An isoleucine on one of the target's helices sat among several side chains of the starting binder, some from its loops and one from its framework. The target was an anti-sigma factor antagonist from Thermodesulfobacteriota, possibly a single domain of it, and the binder was a 124-residue nanobody.

Target sequence: MDFESKSVGKVVTIKATGRMDAVTAPTFEQECMRWVEKGNVDLIVDFSGLEYISSAGLRIILGVGKKLKAQGGSLTFGGMSAMVKEVFDISGFASIFPVHDSVEAALAAK

Starting nanobody: QVKLEESGGGSVQTGGSLRLTCAASGRTYRIEAMGWFRQAPGKEREFVSGILWDLDNTGYADSVKGRFTISRDNAKNTVDLQMNSLKPEDTAIYYCAAVFVDYSSSPPRYYKYWGQGTQVTVSS

Every structure and outcome here was computed, and no affinity was measured. Residues were numbered sequentially along each chain, without an antibody numbering scheme. Each variant was built on the current lead, initially the starting nanobody, and compared with it.

## Variant 1: E32L

The E32L variant was predicted to outperform the starting design. In CDR1, glutamate had made a hydrogen bond to target S55. Leucine gave up that bond and packed against target S55, L58 and V87, while binder V99 also reached V87. This largely nonpolar patch between helices probably suited a hydrocarbon side chain better than a charge, which is costly to shield from water. E32L became the current lead.

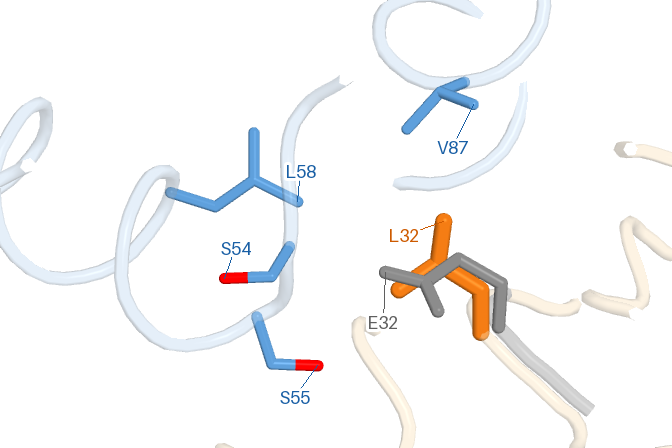
E32L beside target S54, S55, L58 and V87, with the old side chain in gray, the new one in orange and target residues in blue. Throughout, dashed lines are the polar contacts of just the one model drawn; the description keeps to bonds found in a majority of the models.

## Variant 2: P108Y

Against the current lead, P108Y tied on predicted affinity. Tyrosine rested on target Y52, as this CDR3 proline had. Binder Y103 gained contact with target S54 and a hydrogen bond to the S55 backbone, but these brought no evident benefit, and proline stayed.

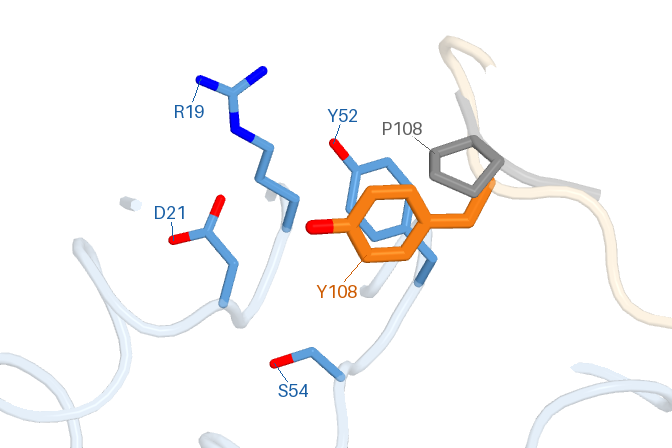
P108Y with target R19, D21, Y52 and S54.

## Variant 3: L32W

L32W appeared to impair modelled binding severely. Leucine had fitted against target S55, L58 and V87, but with tryptophan the complex could not be placed reliably. The rigid double ring was probably too large for the space, so leucine was kept.

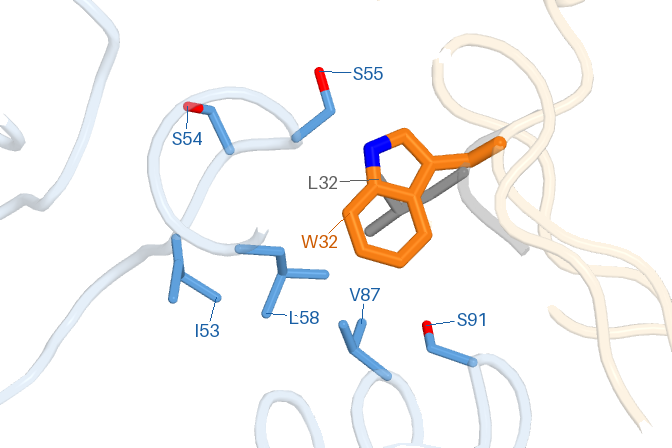
L32W with target I53, S54, S55, L58, V87 and S91.

## Variant 4: G35S

G35S was predicted to leave the nanobody less able to bind. This CDR1 glycine had only grazed target I90, whereas serine formed a hydrogen bond to its backbone. Binder L32 gained contact with target S54 and binder P108 with target R19, but binder L52 lost target S91. Even a small side chain may have unsettled the close fit around I90 by more than the new bond could repay. Glycine stayed.

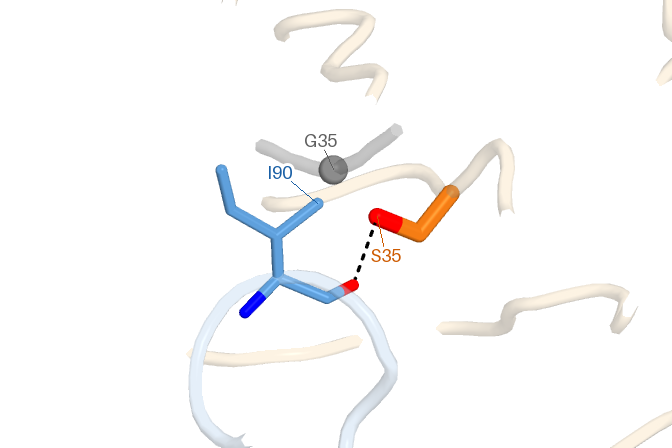
G35S next to target I90.

## Variant 5: N57F

With N57F, the nanobody was predicted to bind far more tightly. Asparagine in CDR2 had packed only against target L62. Phenylalanine kept that contact and extended to target G92, F93 and I96. The aromatic ring probably covered a hydrophobic surface that the short, polar amide had left mostly unused. The current lead now carried E32L/N57F.

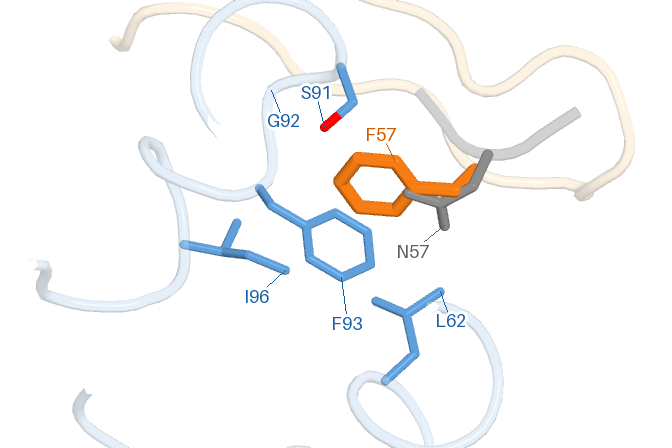
N57F with target L62, S91, G92, F93 and I96.

## Variant 6: P108S

The P108S variant's computed grip was about as tight as before. Proline had packed on target Y52, while serine merely brushed Y52 and R19. That packing therefore seemed to contribute little, and the edit was set aside.

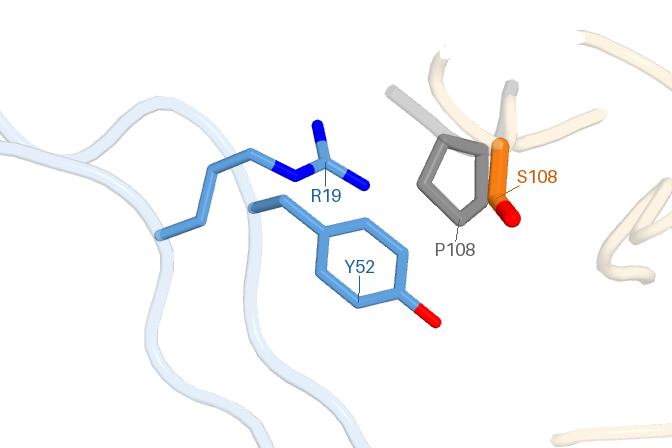
P108S near target R19 and Y52.

## Variant 7: P107Q

The P107Q variant's predicted binding paralleled the current lead's. This CDR3 proline had leaned on target R19, which glutamine hardly reached. Meanwhile, the backbone of binder P108 gained a hydrogen bond to R19, and binder V99 met target M83. The changes may have offset one another, or each may have mattered little. P107 remained.

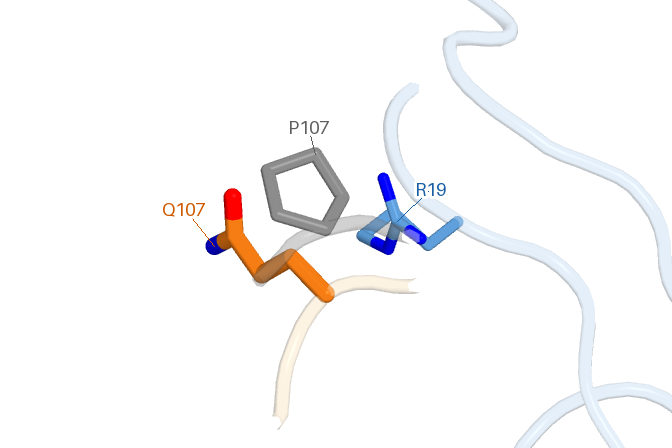
P107Q beside target R19.

## Variant 8: S106N

S106N drew level with the current lead on predicted affinity. Serine in CDR3 had made only glancing contact with target R19, and asparagine formed a hydrogen bond to it. If the arginine was already well hydrated, that bond would largely have replaced one to water. The edit was not kept.

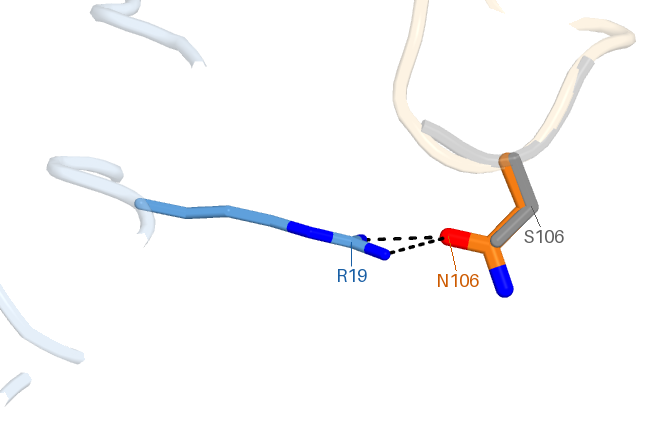
S106N beside target R19.

## Variant 9: Y103N

Y103N appeared to have no real effect on modelled binding. This CDR3 tyrosine had hydrogen-bonded to target Y52 in the starting design but only skimmed it in the current lead, and asparagine did likewise. The ring seemed to have little work to do there. The lead kept Y103.

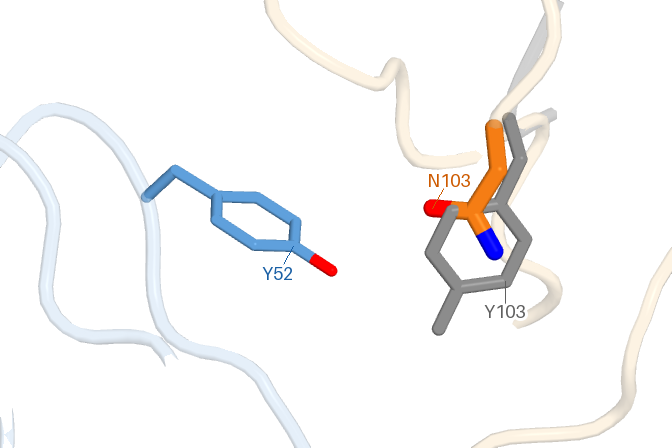
Y103N near target Y52.

## Variant 10: G50N

G50N was expected to leave the nanobody far less able to bind. Glycine in CDR2 had lain in faint contact with target I90, S91 and G92, where a helix gave way to a loop. The asparagine variant yielded no trustworthy arrangement of the complex. Glycine's sparse contacts probably reflected a close approach with no room for a side chain, and it was retained.

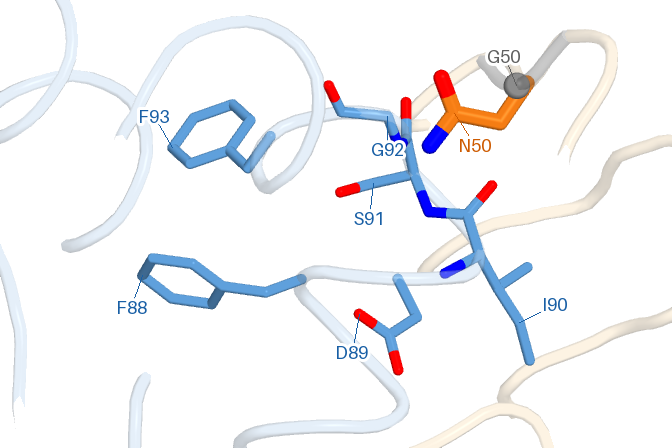
G50N overlaid on the current lead's pose, with target F88, D89, I90, S91, G92 and F93.

## Variant 11: P108R

With P108R, predicted binding was much like that of the current lead. Arginine packed on target Y52 just as proline had. Aromatic, small polar and charged replacements had now all been tolerated, suggesting an undemanding position at the rim of the interface. Proline again stayed.

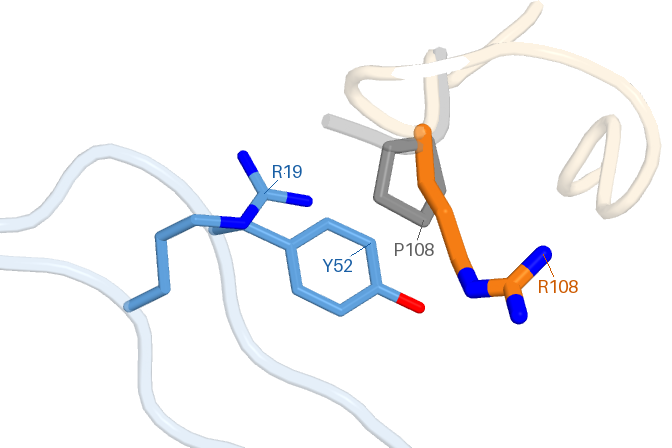
P108R with target R19 and Y52.

## Variant 12: K112A

The K112A variant's modelled hold on the target was essentially unchanged. Lysine in CDR3 had formed a salt bridge with target E86 and packed on both E86 and I90. Alanine kept only the packing against E86. The ion pair thus seemed dispensable, as can happen when water competes for both charges. The edit offered no gain and was not carried forward.

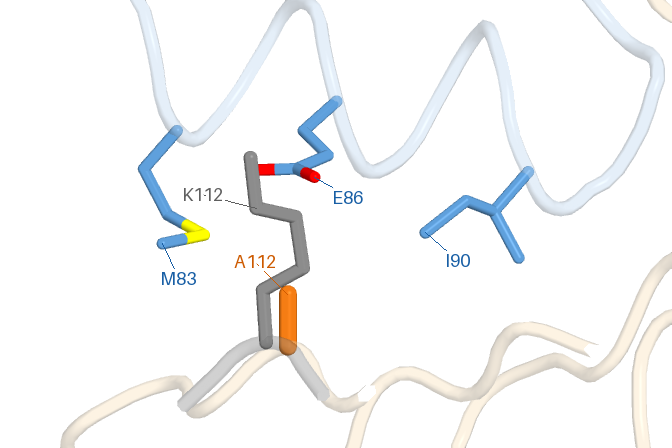
K112A with target M83, E86 and I90.

## Variant 13: G50E

The G50E variant was predicted to underperform the current lead by a wide margin. Where glycine had lightly met target I90, S91 and G92, glutamate left the binding mode uncertain. Burying a charge could have added a penalty, but neutral asparagine had fared badly too, so crowding was the simpler explanation. G50 remained.

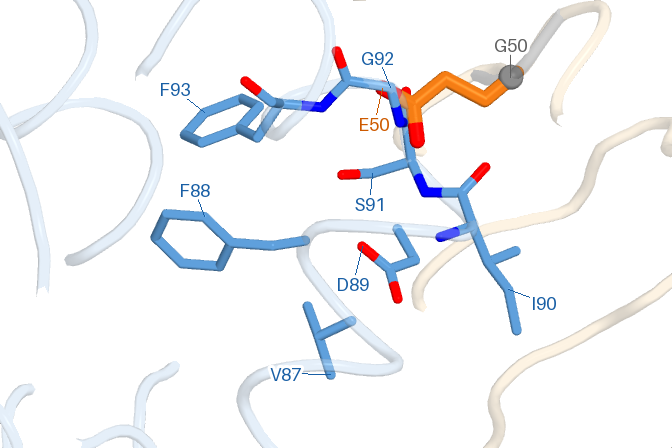
G50E overlaid on the current lead's pose, with target V87 through F93.

## Variant 14: G35L

Against the current lead, G35L lost heavily on predicted affinity. Glycine had just reached target I90, and with leucine no dependable complex emerged. A hydrophobic side chain might have seemed a natural partner for isoleucine, but the series suggested a size limit: serine had hurt, and the larger leucine hurt more. Glycine was kept.

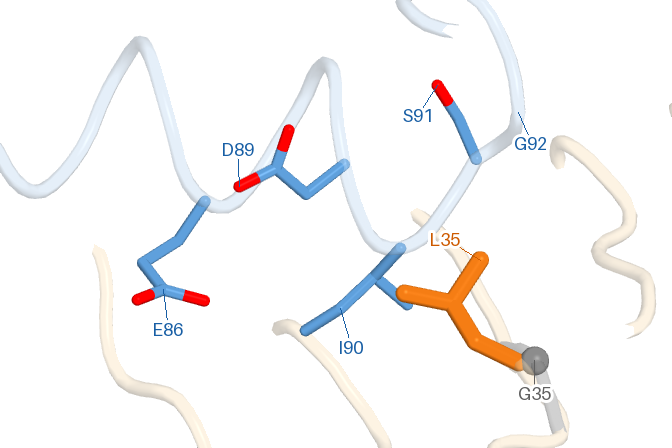
G35L overlaid on the current lead's pose, with target E86, D89, I90, S91 and G92.

## Variant 15: P107L

P107L appeared to make little difference to computed binding. Leucine lay against target R19 as proline had. Together with the glutamine result, this suggested that the proline ring was not essential. The lead was unchanged.

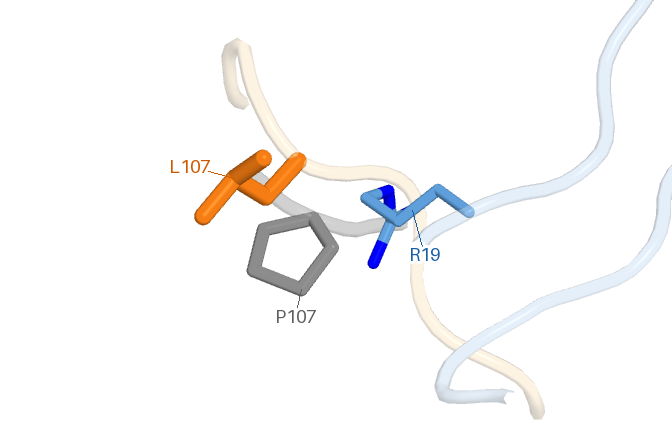
P107L beside target R19.

## Variant 16: Y110N

Y110N was predicted to leave the nanobody better able to bind. Tyrosine in CDR3 had packed on target Y52, M83 and V87 and hydrogen-bonded to the I53 backbone. Asparagine preserved all of this except the V87 contact. Elsewhere, the backbone of binder P108 gained a hydrogen bond to target R19, and binder K112 lost touch with target I90.

The contacts did not clearly explain the gain, since the same R19 bond had appeared with P107Q to no advantage. Perhaps the smaller side chain let the loop settle more comfortably while still satisfying the target backbone. The current lead became E32L/N57F/Y110N.

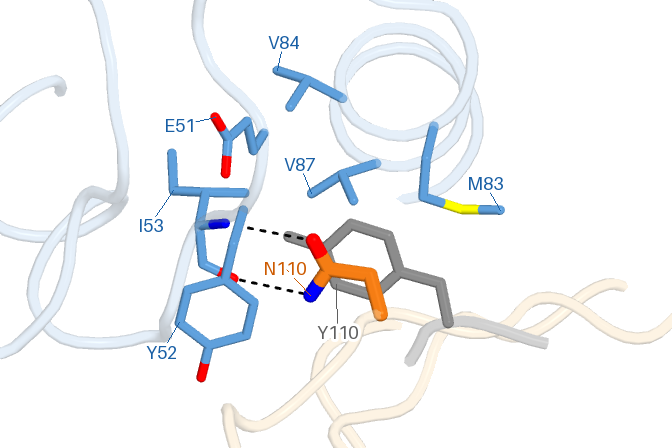
Y110N with target E51, Y52, I53, M83, V84 and V87.

## Variant 17: V99I

With V99I, the nanobody was predicted to bind about as well as the current lead. Valine in CDR3 had packed on target V87 and I90, and the longer isoleucine added E86. Valine probably already covered the useful nonpolar surface, and it stayed.

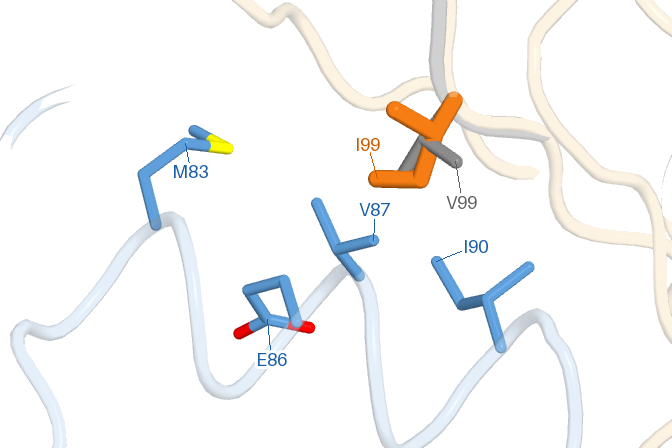
V99I with target M83, E86, V87 and I90.

## The resulting design

The best design overall was E32L/N57F/Y110N. It was predicted to bind far better than the starting nanobody, and its interface was modelled with confidence.

Final sequence: QVKLEESGGGSVQTGGSLRLTCAASGRTYRILAMGWFRQAPGKEREFVSGILWDLDFTGYADSVKGRFTISRDNAKNTVDLQMNSLKPEDTAIYYCAAVFVDYSSSPPRNYKYWGQGTQVTVSS

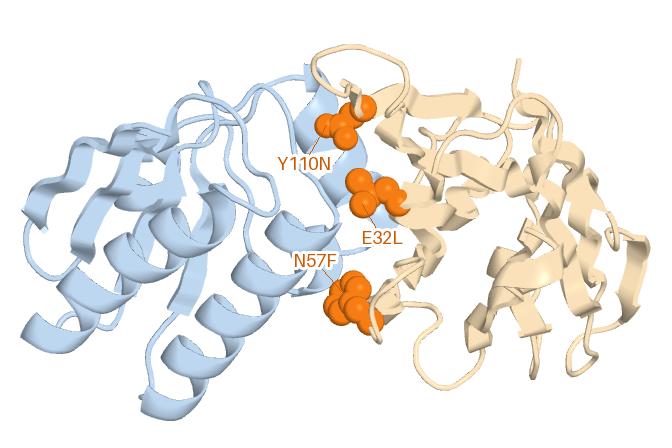
The whole final complex, with the target in pale blue, the binder in pale orange and the side chains that differ from the start as orange spheres.

## What the predictions favored

The predictions favored well-fitted hydrophobic side chains over the target's helices. Binder position 57 gained most, with phenylalanine spanning target L62, G92, F93 and I96. At binder position 32, leucine suited target S55, L58 and V87 better than charged glutamate or bulky tryptophan. Binder L52 and L55 also covered target L58, while F37, A97 and V99 surrounded target I90. Of these supporting positions, only 99 was varied, and it accepted isoleucine as well as valine.

Near target I90, S91 and G92, the models favored glycine at binder positions 35 and 50. Every side chain tried there was detrimental, even one that made a hydrogen bond. At binder position 110, they preferred asparagine to tyrosine, with the bond to the target I53 backbone preserved.

Binder positions 103, 106, 107 and 108, facing target R19 and Y52, tolerated every edit tried without benefiting, and the salt bridge from binder K112 to target E86 could be spared. The predictions thus favored covering the nonpolar patches over adding polar contacts at the rim, while avoiding extra bulk at binder positions 32, 35 and 50.